Designing a minibinder for the Rad50 ATPase

The target, from the DNA double-strand break repair Rad50 ATPase of Bacilli, has this sequence: MDKQRQLLLKLENLDNDFNRKRRQLDEAMDDASQEKWRFHQELENLSEQIRYIHQKRDYEASEDLQKAYHLISSIQEEGDWKVKNTLTKLENEHEEHQALYKKQVNSYEEELHQLKKDRDL

The starting minibinder is: SEEEEEEKEEIRRRIRRLLRRFIKFLKEIARVAKSFKPPPDEEEEEDDDDDDEEIIDAIIKWFRSIRALIAKARVIIDQLKAVIDALEAS

Co-folded model of the target and the binder:
């Protein structure tokens, strides 16, 4: 297998590996976003249930019900923080990987260009 | 009647107990939510896609664990609604 064919194969493999990894990340980020959405819906449902109870009782339980609202808000904020921090970290790591990928592509393309130039001489 | 008022007061005590159980469960959920370790930071020696997958799996497991606890809290709140509705019907 000649040198040019080896370089073209390396470029194809590099591109396939990068695209596969990006697709896997996008799917995983979508999965995490779906879990967050379900989590929010369940917390909203709890809040609706508490509002129903509060309306029906119309009296001295308001301190306990206030604690319940506050706890639900705290749980939601923790979930929001965890998803945001995790996804931001992963996106930053993949930006660095993309930069390395581009450097490797440029290196192989430079070798290909040099091989063409040498052959023509 | 005195018997009817005693029965209603027993139901009110049951409502207060269920509400305290619900609050206790929400406190436990909040504690578990905060105690989950964040996904591991990157390691210098580890640079492959297995680390990224592990980090995502950890956040999905966090959500699923917390949602399972939320489901238990929903059971308590459903019981509480039923008892309150029964009291209002009497």
């Amino acid at each position: 297998m000649d040198k040019q064919r080896q370089l073209l194969l390396k470029l194809e493999n590099l591109d396939n590996d990068f695209n596969r990894k990006r697709r896997q990340l996008d799917e995983a980020m979508d999965d995490a976003s779906q879990e967050k959405w379900r989590f929010h819906q369940e917390l909203e449902n709890l809040s609706e249930q508490i509002r129903y109870i509060h309306q029906k009782r119309d009296y001295e339980a308001s301190e306990d019900l206030q604690k319940a609202y506050h706890l639900i808000s705290s749980i939601q904020e923790e979930g929001d923080w965890k998803v945001k921090n995790t996804l931001t970290k992963l996106e930053n790591e993949h930006e660095e990987h993309q930069a390395l990928y581009k450097k490797q592509v440029n290196s192989y393309e430079e070798e290909l260009h040099q091989l063409k130039k040498d052959r023509d001489l | 009647s005195e018997e009817e008022e005693e029965e209603k007061e027993e139901i009110r005590r049951r409502i207060r107990r269920l509400l305290r159980r619900f609050i206790k469960f929400l406190k436990e959920i909040a504690r578990v939510a905060k105690s989950f370790k964040p996904p591991p930071d990157e390691e210098e020696e580890e640079d492959d896609d297995d680390d990224d997958e592990e980090i995502i799996d950890a956040i999905i497991k966090w959500f699923r664990s917390i949602r399972a606890l939320i489901a238990k809290a929903r059971v308590i709140i459903d019981q509480l609604k039923a008892v309150i509705d029964a009291l209002e019907a009497s």

Every structure and every change in binding described here is a computer prediction, with nothing measured in the lab.

What happens if we reverse a charge on the binder's second helix, changing Asp52 to Arg? The design scores about level with the starting one, which remains our reference, the best so far and the base for the next change. Arginine removes a negative charge near target Glu93, keeps the contact with target Leu90 and reaches target Leu25. The repulsion it relieves is apparently minor.

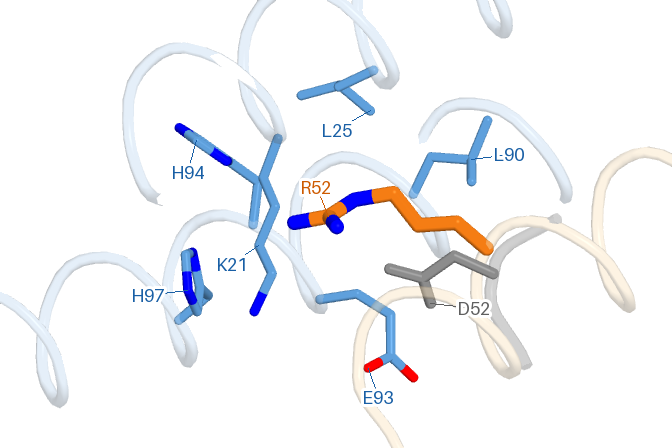
Binder Asp52 to Arg, with the old side chain gray, the new one orange and target residues, including Leu25, Leu90 and Glu93, blue. In every panel, a dashed line is a polar contact in that particular model; the text goes by what most predictions agree on, which may be fewer bonds.

How does the binder fare with Leu19 to Asp, Ile23 to Arg, Asp41 to Trp and Trp62 to Leu? It scores far below the reference and has no reliable placement on the target. The two first-helix changes put charges where nonpolar side chains met target Asp64, Leu65 and Ala68. On the second helix, leucine probably cannot span target Phe39, Glu78, Gly79 and Lys82 as tryptophan did. Either loss could matter.

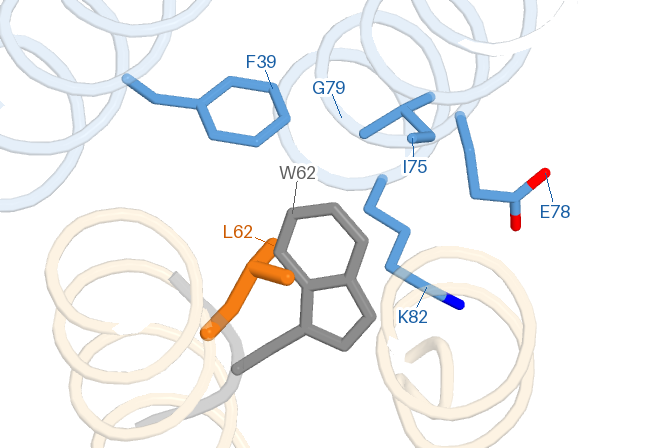
Binder Trp62 to Leu, overlaid on the earlier pose beside target Phe39, Glu78, Gly79 and Lys82.

What about Arg12 to Glu, on the binder's first helix? This design scores above the reference and replaces it, so Glu12 is carried forward. The arginine had no lasting partner, whereas the glutamate forms a salt bridge with target Arg57. Target Glu60 is also close, but the attraction seems to outweigh that repulsion.

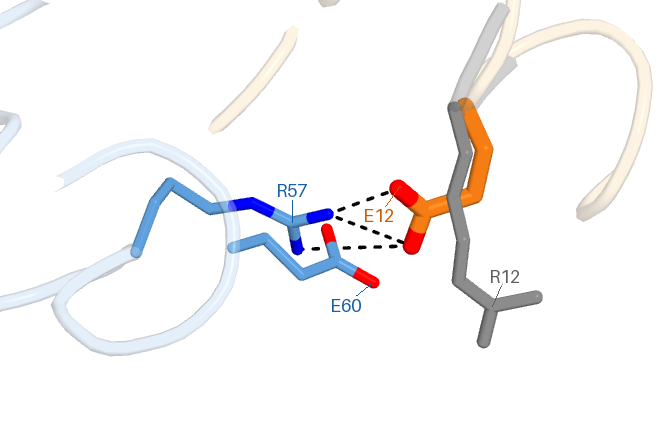
Binder Arg12 to Glu, beside target Arg57 and Glu60.

Where do Leu19 to Trp, Phe22 to Lys, Ile56 to Trp and Glu88 to Tyr leave the binder? It scores far below the reference, and its pose shifts. Lysine gives up the phenylalanine's hold on target Leu46 and Ile50, a greasy patch ill suited to a charge. Binder Trp56 only grazes target Lys21 and Ala28, where isoleucine sat against Ala28 and Leu90. New packing by binder Trp19 and Tyr88 apparently cannot compensate.

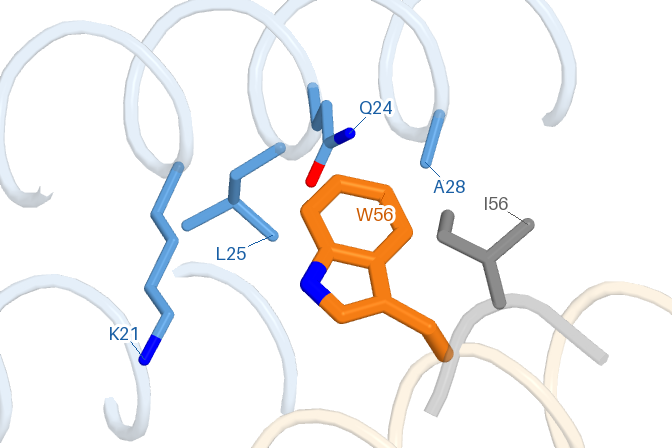
Binder Ile56 to Trp near target Lys21 and Ala28, with the old binder overlaid on the new pose.

What does Ile66 to Gln do alone, on the binder's second helix? The design scores far below the reference, and its position on the target becomes uncertain. Isoleucine lay against the ring of target Phe39. A polar amide probably fits poorly in that nonpolar setting, and here no other change shares the blame.

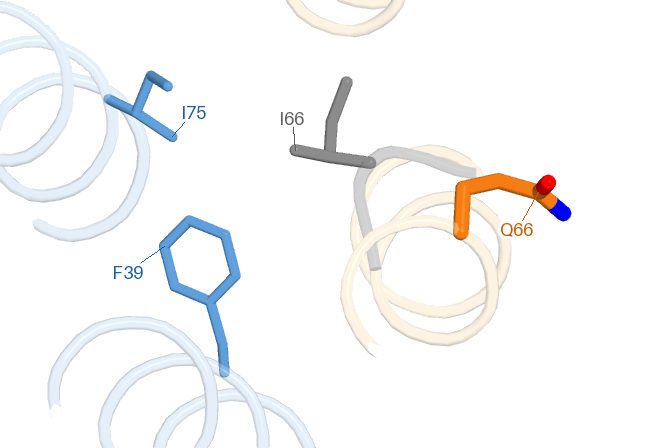
Binder Ile66 to Gln, overlaid on the earlier pose beside target Phe39 and Ile75.

What if the binder takes Ala33 to Glu and Arg67 to Val in its helices, with Asp41 to Glu and Asp48 to Lys in its loop? It scores below the reference. Valine still touches target Phe39 and Glu42 but cannot make the arginine's salt bridges to Glu35 and Glu42, a plausible cost. Binder Glu33 gains hydrogen bonds with target Gly79 and Lys82, yet binder Trp62 loses its packing against target Phe39 and Glu78.

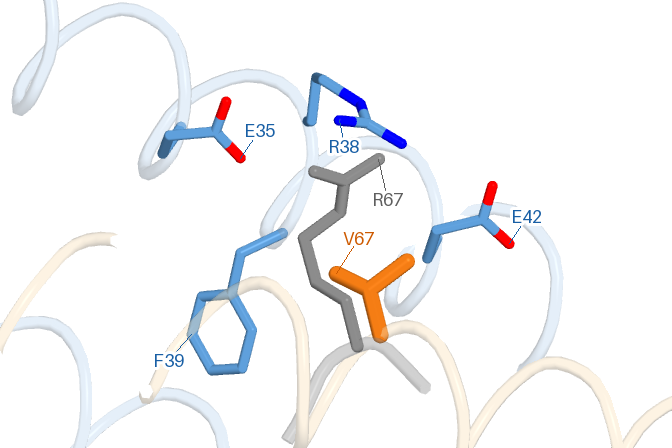
Binder Arg67 to Val, with target Glu35, Arg38, Phe39 and Glu42.

How do Arg64 to Ala, Arg74 to Glu, Lys81 to Arg and Asp85 to Thr, all on the binder's second helix, work together? The result scores far below the reference, in an altered pose. The salt bridge from binder Arg64 to target Glu35 disappears, as do hydrogen bonds from binder Arg74 and Asp85 to target Asn45 and Tyr52, respectively. Binder position 81 still meets target Tyr52. Losing several polar links at once may let the helix slip.

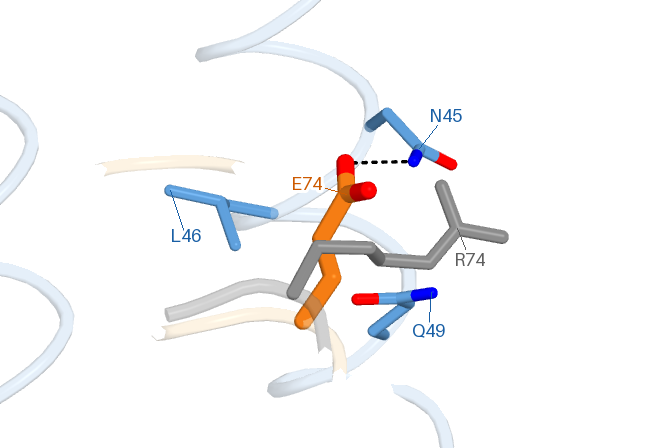
Binder Arg74 to Glu, near target Asn45, Leu46 and Gln49.

What comes of shortening a side chain near the binder's end, Glu88 to Asp? The design scores about even with the reference, which stays. Glutamate only brushed target Lys56, while aspartate forms a salt bridge with target Arg57. Such a bridge at the rim may be worth little because water competes for both charges.

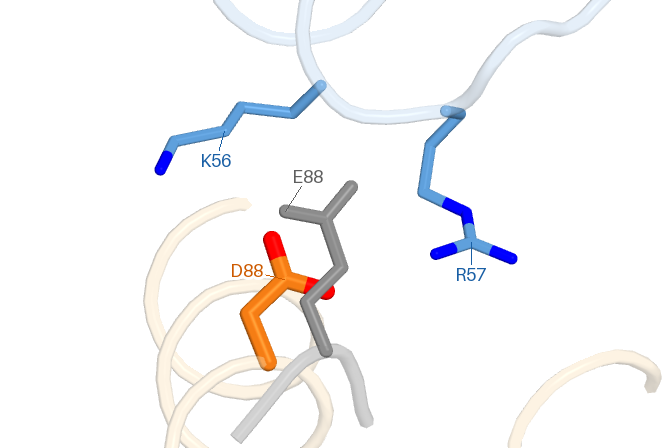
Binder Glu88 to Asp, beside target Lys56 and Arg57.

Suppose the binder has Ala33 to Gln, Phe63 to Tyr, Ile66 to Val and Leu80 to Val: what then? It scores below the reference. Glutamine hydrogen bonds to the backbone of target Ile75, and the valines keep their partners, target Phe39 and Ile53. Tyrosine, however, loses the contact with target Gly79, and binder Trp62 comes off target Phe39. The added hydroxyl or the smaller valines may loosen the packing.

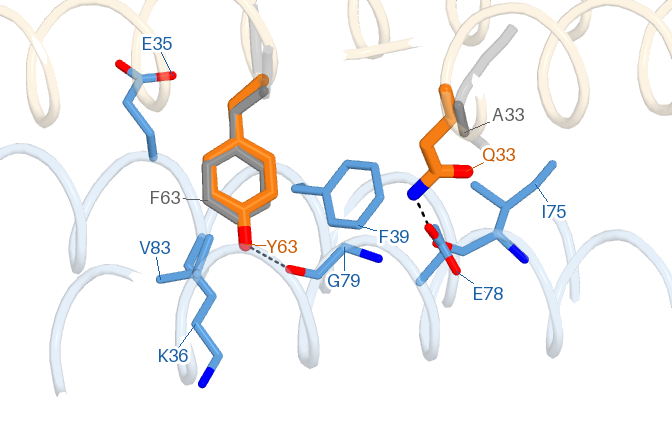
Binder Phe63 to Tyr and Ala33 to Gln, with target residues including Phe39, Ile75, Gly79 and Val83.

What follows from Glu12 to Leu, Phe22 to Tyr, Phe36 to Leu and Glu88 to Arg in the binder? This design scores far below the reference, without a dependable pose. Leucine at binder position 12 cannot form the salt bridge with target Arg57, and tyrosine brings a hydroxyl to a ring that rested on target Leu46 and Ile50. Both are reasonable suspects, though neither is tested alone.

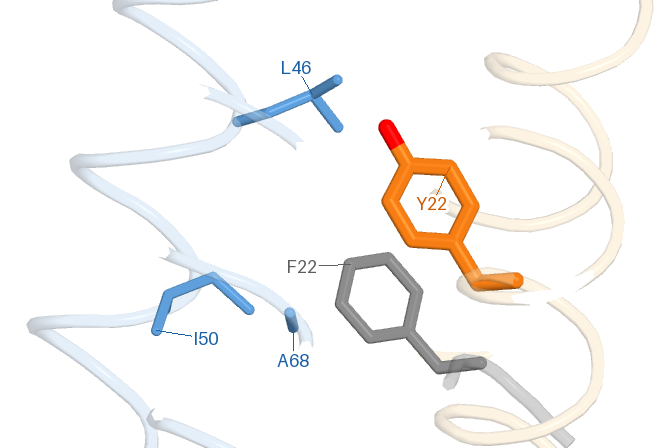
Binder Phe22 to Tyr, near target Leu46, Ile50 and Ala68.

How does the binder respond to Leu26 to Ala, Asp41 to Asn, Arg74 to Met and Asp85 to Val? Its score falls far below the reference. On the first helix, Leu26 filled the space against target Ala68, Leu71 and Ile72, whereas alanine scarcely reaches Leu71 and probably leaves a gap. Methionine finds target Leu46 and Gln49, but the hydrogen bonds to target Asn45 and Tyr52 are gone.

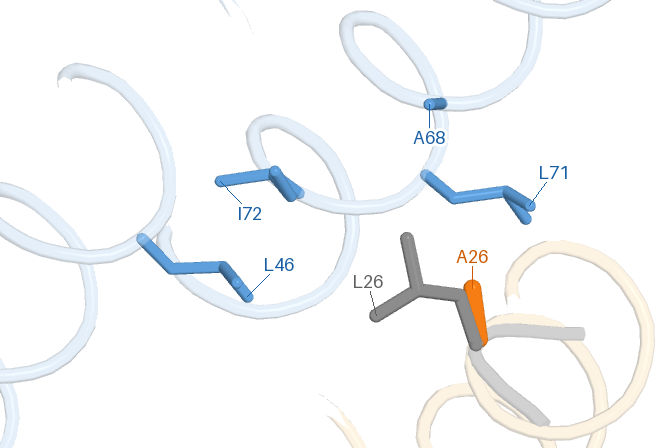
Binder Leu26 to Ala, with target Leu46, Ala68, Leu71 and Ile72.

What would you expect from Glu12 to Lys, Asp50 to Tyr, Ile55 to Leu and Ile70 to Arg? The binder scores far below the reference and cannot be placed with confidence. Lysine would face target Arg57 with a like charge. Arginine would put a charge where binder Ile70 met target Phe39 and Leu43, and shielding it from water there is probably costly.

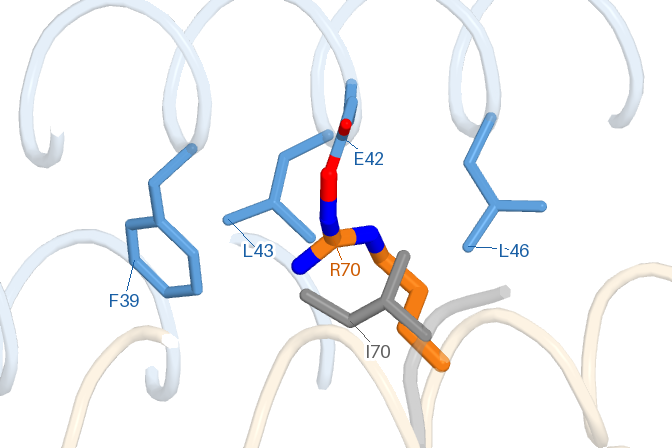
Binder Ile70 to Arg, among target Phe39, Glu42, Leu43 and Leu46.

And what of Lys34 to Leu, Arg64 to Lys, Ile70 to Glu and Ile77 to Val in the binder? The design scores far below the reference, again with an uncertain pose. Both charges at binder position 70 now accompany large losses, suggesting that it needs a nonpolar side chain, though other changes came along each time. Valine also offers less surface to target Gln49, Ile50 and Ile53.

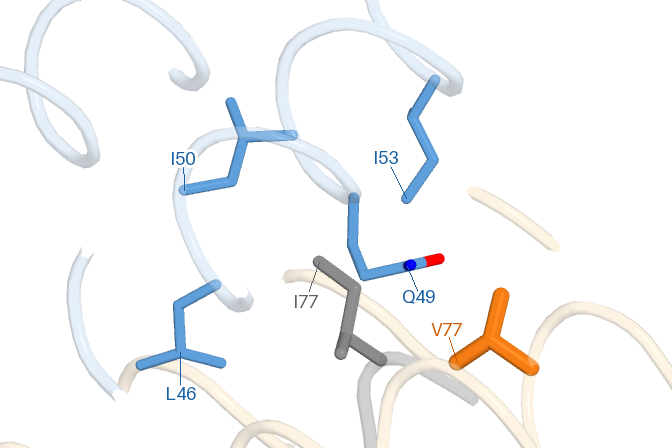
Binder Ile77 to Val, overlaid on the earlier pose beside target Gln49, Ile50 and Ile53.

How does Asp52 to Arg fare now that the binder carries Glu12? It scores about the same as the reference and is not kept. Arginine holds the contact with target Leu90 and removes the like charge near target Glu93. The sign of the charge here again seems to matter little.

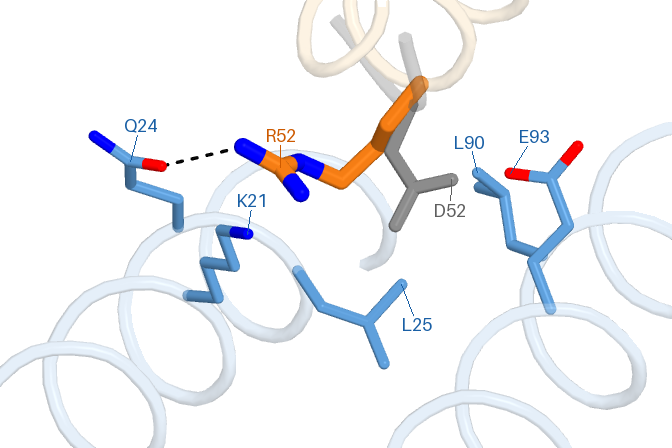
Binder Asp52 to Arg, near target Lys21, Leu25, Leu90 and Glu93.

What is the effect of Leu19 to Phe, Ile23 to Met, Phe36 to Met and Arg64 to Glu? The binder scores on a par with the reference, which stands. Phenylalanine keeps the contact with target Asp64, and binder Met23 lies against target Lys67 and Ala68, so these first-helix sites seem to accept other nonpolar residues. The salt bridge from binder Arg64 to target Glu35 is lost, suggesting it is dispensable or offset here.

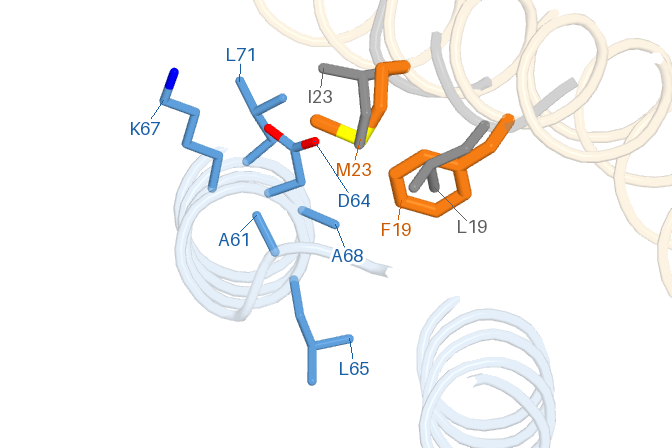
Binder Ile23 to Met and Leu19 to Phe, with target Asp64, Leu65, Lys67 and Ala68.

Where does a binder with Asp41 to Leu, Trp62 to Met, Arg74 to Leu and Lys81 to Tyr land? It scores below the reference. Both leucines find packing partners, and tyrosine hydrogen bonds to target Gln49 while touching Tyr52 and Ile53. Methionine, though, keeps none of the tryptophan's contacts with target Phe39, Glu78, Gly79 and Lys82. Losing that broad ring probably outweighs the gains.

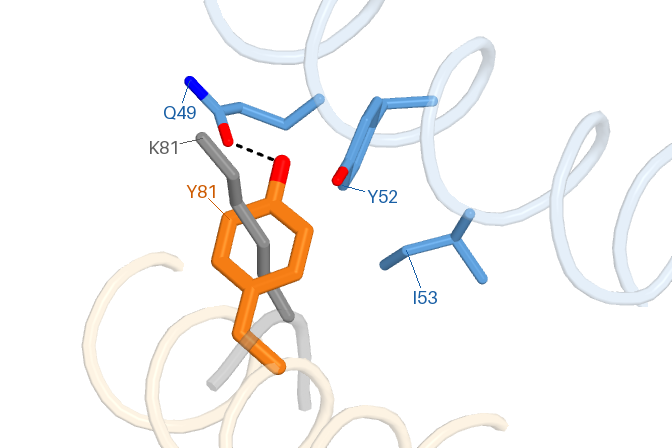
Binder Lys81 to Tyr, beside target Gln49, Tyr52 and Ile53.

What do Lys27 to Glu, Phe36 to Trp, Ile56 to Phe and Ile59 to Leu do to the binder? This design scores above the reference and takes its place, carrying all four changes forward. Glutamate turns a repulsion with target Lys67 into a salt bridge while still touching target Leu71. Phenylalanine leaves target Leu90 to lie across Ala28, Asp31 and Ala32, where small alanines may allow room for a ring. Leucine adds target Ala32 and Val83 to the existing contacts with Lys82 and Thr86, while the loop tryptophan only skims Lys82. Charge pairing and fuller packing may both help, but no single change can take the credit.

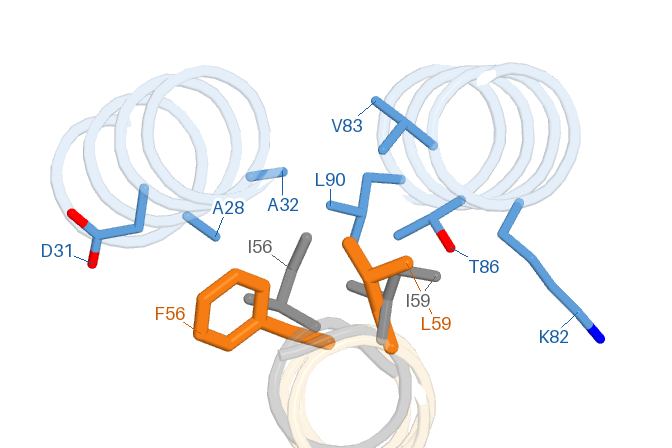
Binder Ile56 to Phe and Ile59 to Leu, with target Ala28, Asp31, Ala32, Lys82, Val83 and Thr86.

What happens with Glu12 to Trp, Asp49 to Lys, Ile70 to Val and Ile77 to Thr? The binder scores below the new reference. Tryptophan rests on target Arg57 without a salt bridge, and valine keeps target Leu43 but loses Phe39. Threonine gains a hydrogen bond to target Gln49 while giving up Ile50 and Ile53. The new contacts seem a poor trade for the lost charge pair and nonpolar packing.

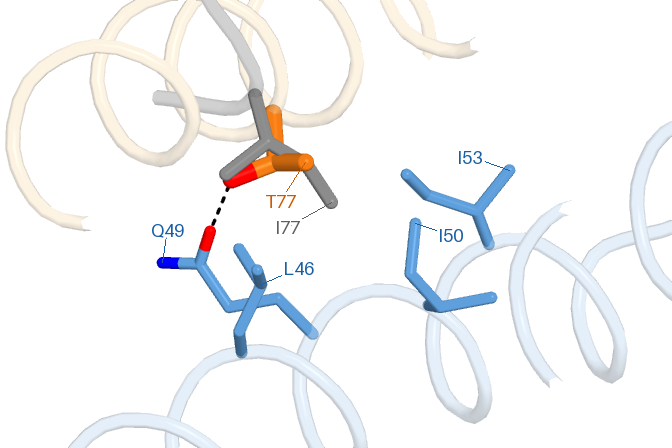
Binder Ile77 to Thr, near target Leu46, Gln49, Ile50 and Ile53.

The best design overall combines Arg12 to Glu, Lys27 to Glu, Phe36 to Trp, Ile56 to Phe and Ile59 to Leu. It scores above the starting design, and its interface is predicted with confidence. Its sequence is: SEEEEEEKEEIERRIRRLLRRFIKFLEEIARVAKSWKPPPDEEEEEDDDDDDEEIFDALIKWFRSIRALIAKARVIIDQLKAVIDALEAS

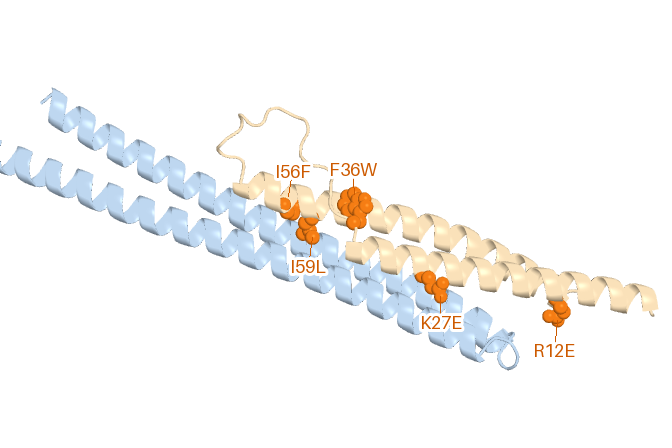
The final complex, with the target pale blue, the binder pale orange and the side chains that differ from the start as orange spheres.

So what does this target want from a binder? The predictions favor a nonpolar core around target Phe39, made of the binder's aromatic Trp62 and Phe63 with Ile66 and Ile70. Only Ile66 among these is tested alone. They also favor substantial nonpolar side chains at binder positions 22, 26 and 77, facing target Leu46, Ile50, Ile53, Leu71 and Ile72, with binder Phe56 and Leu59 extending the packing toward target Ala32.

Around that core, the predictions favor complementary charges: binder Glu12 for target Arg57, probably binder Glu27 for target Lys67, and binder Arg67 for target Glu35 and Glu42. The hydrogen bond from binder Asp85 to target Tyr52 may also be worth keeping, while binder positions 19, 23, 52, 64 and 88 show some latitude. For predicted binding, avoid putting polar or charged residues in the core, shrinking its large side chains, or removing several polar links together.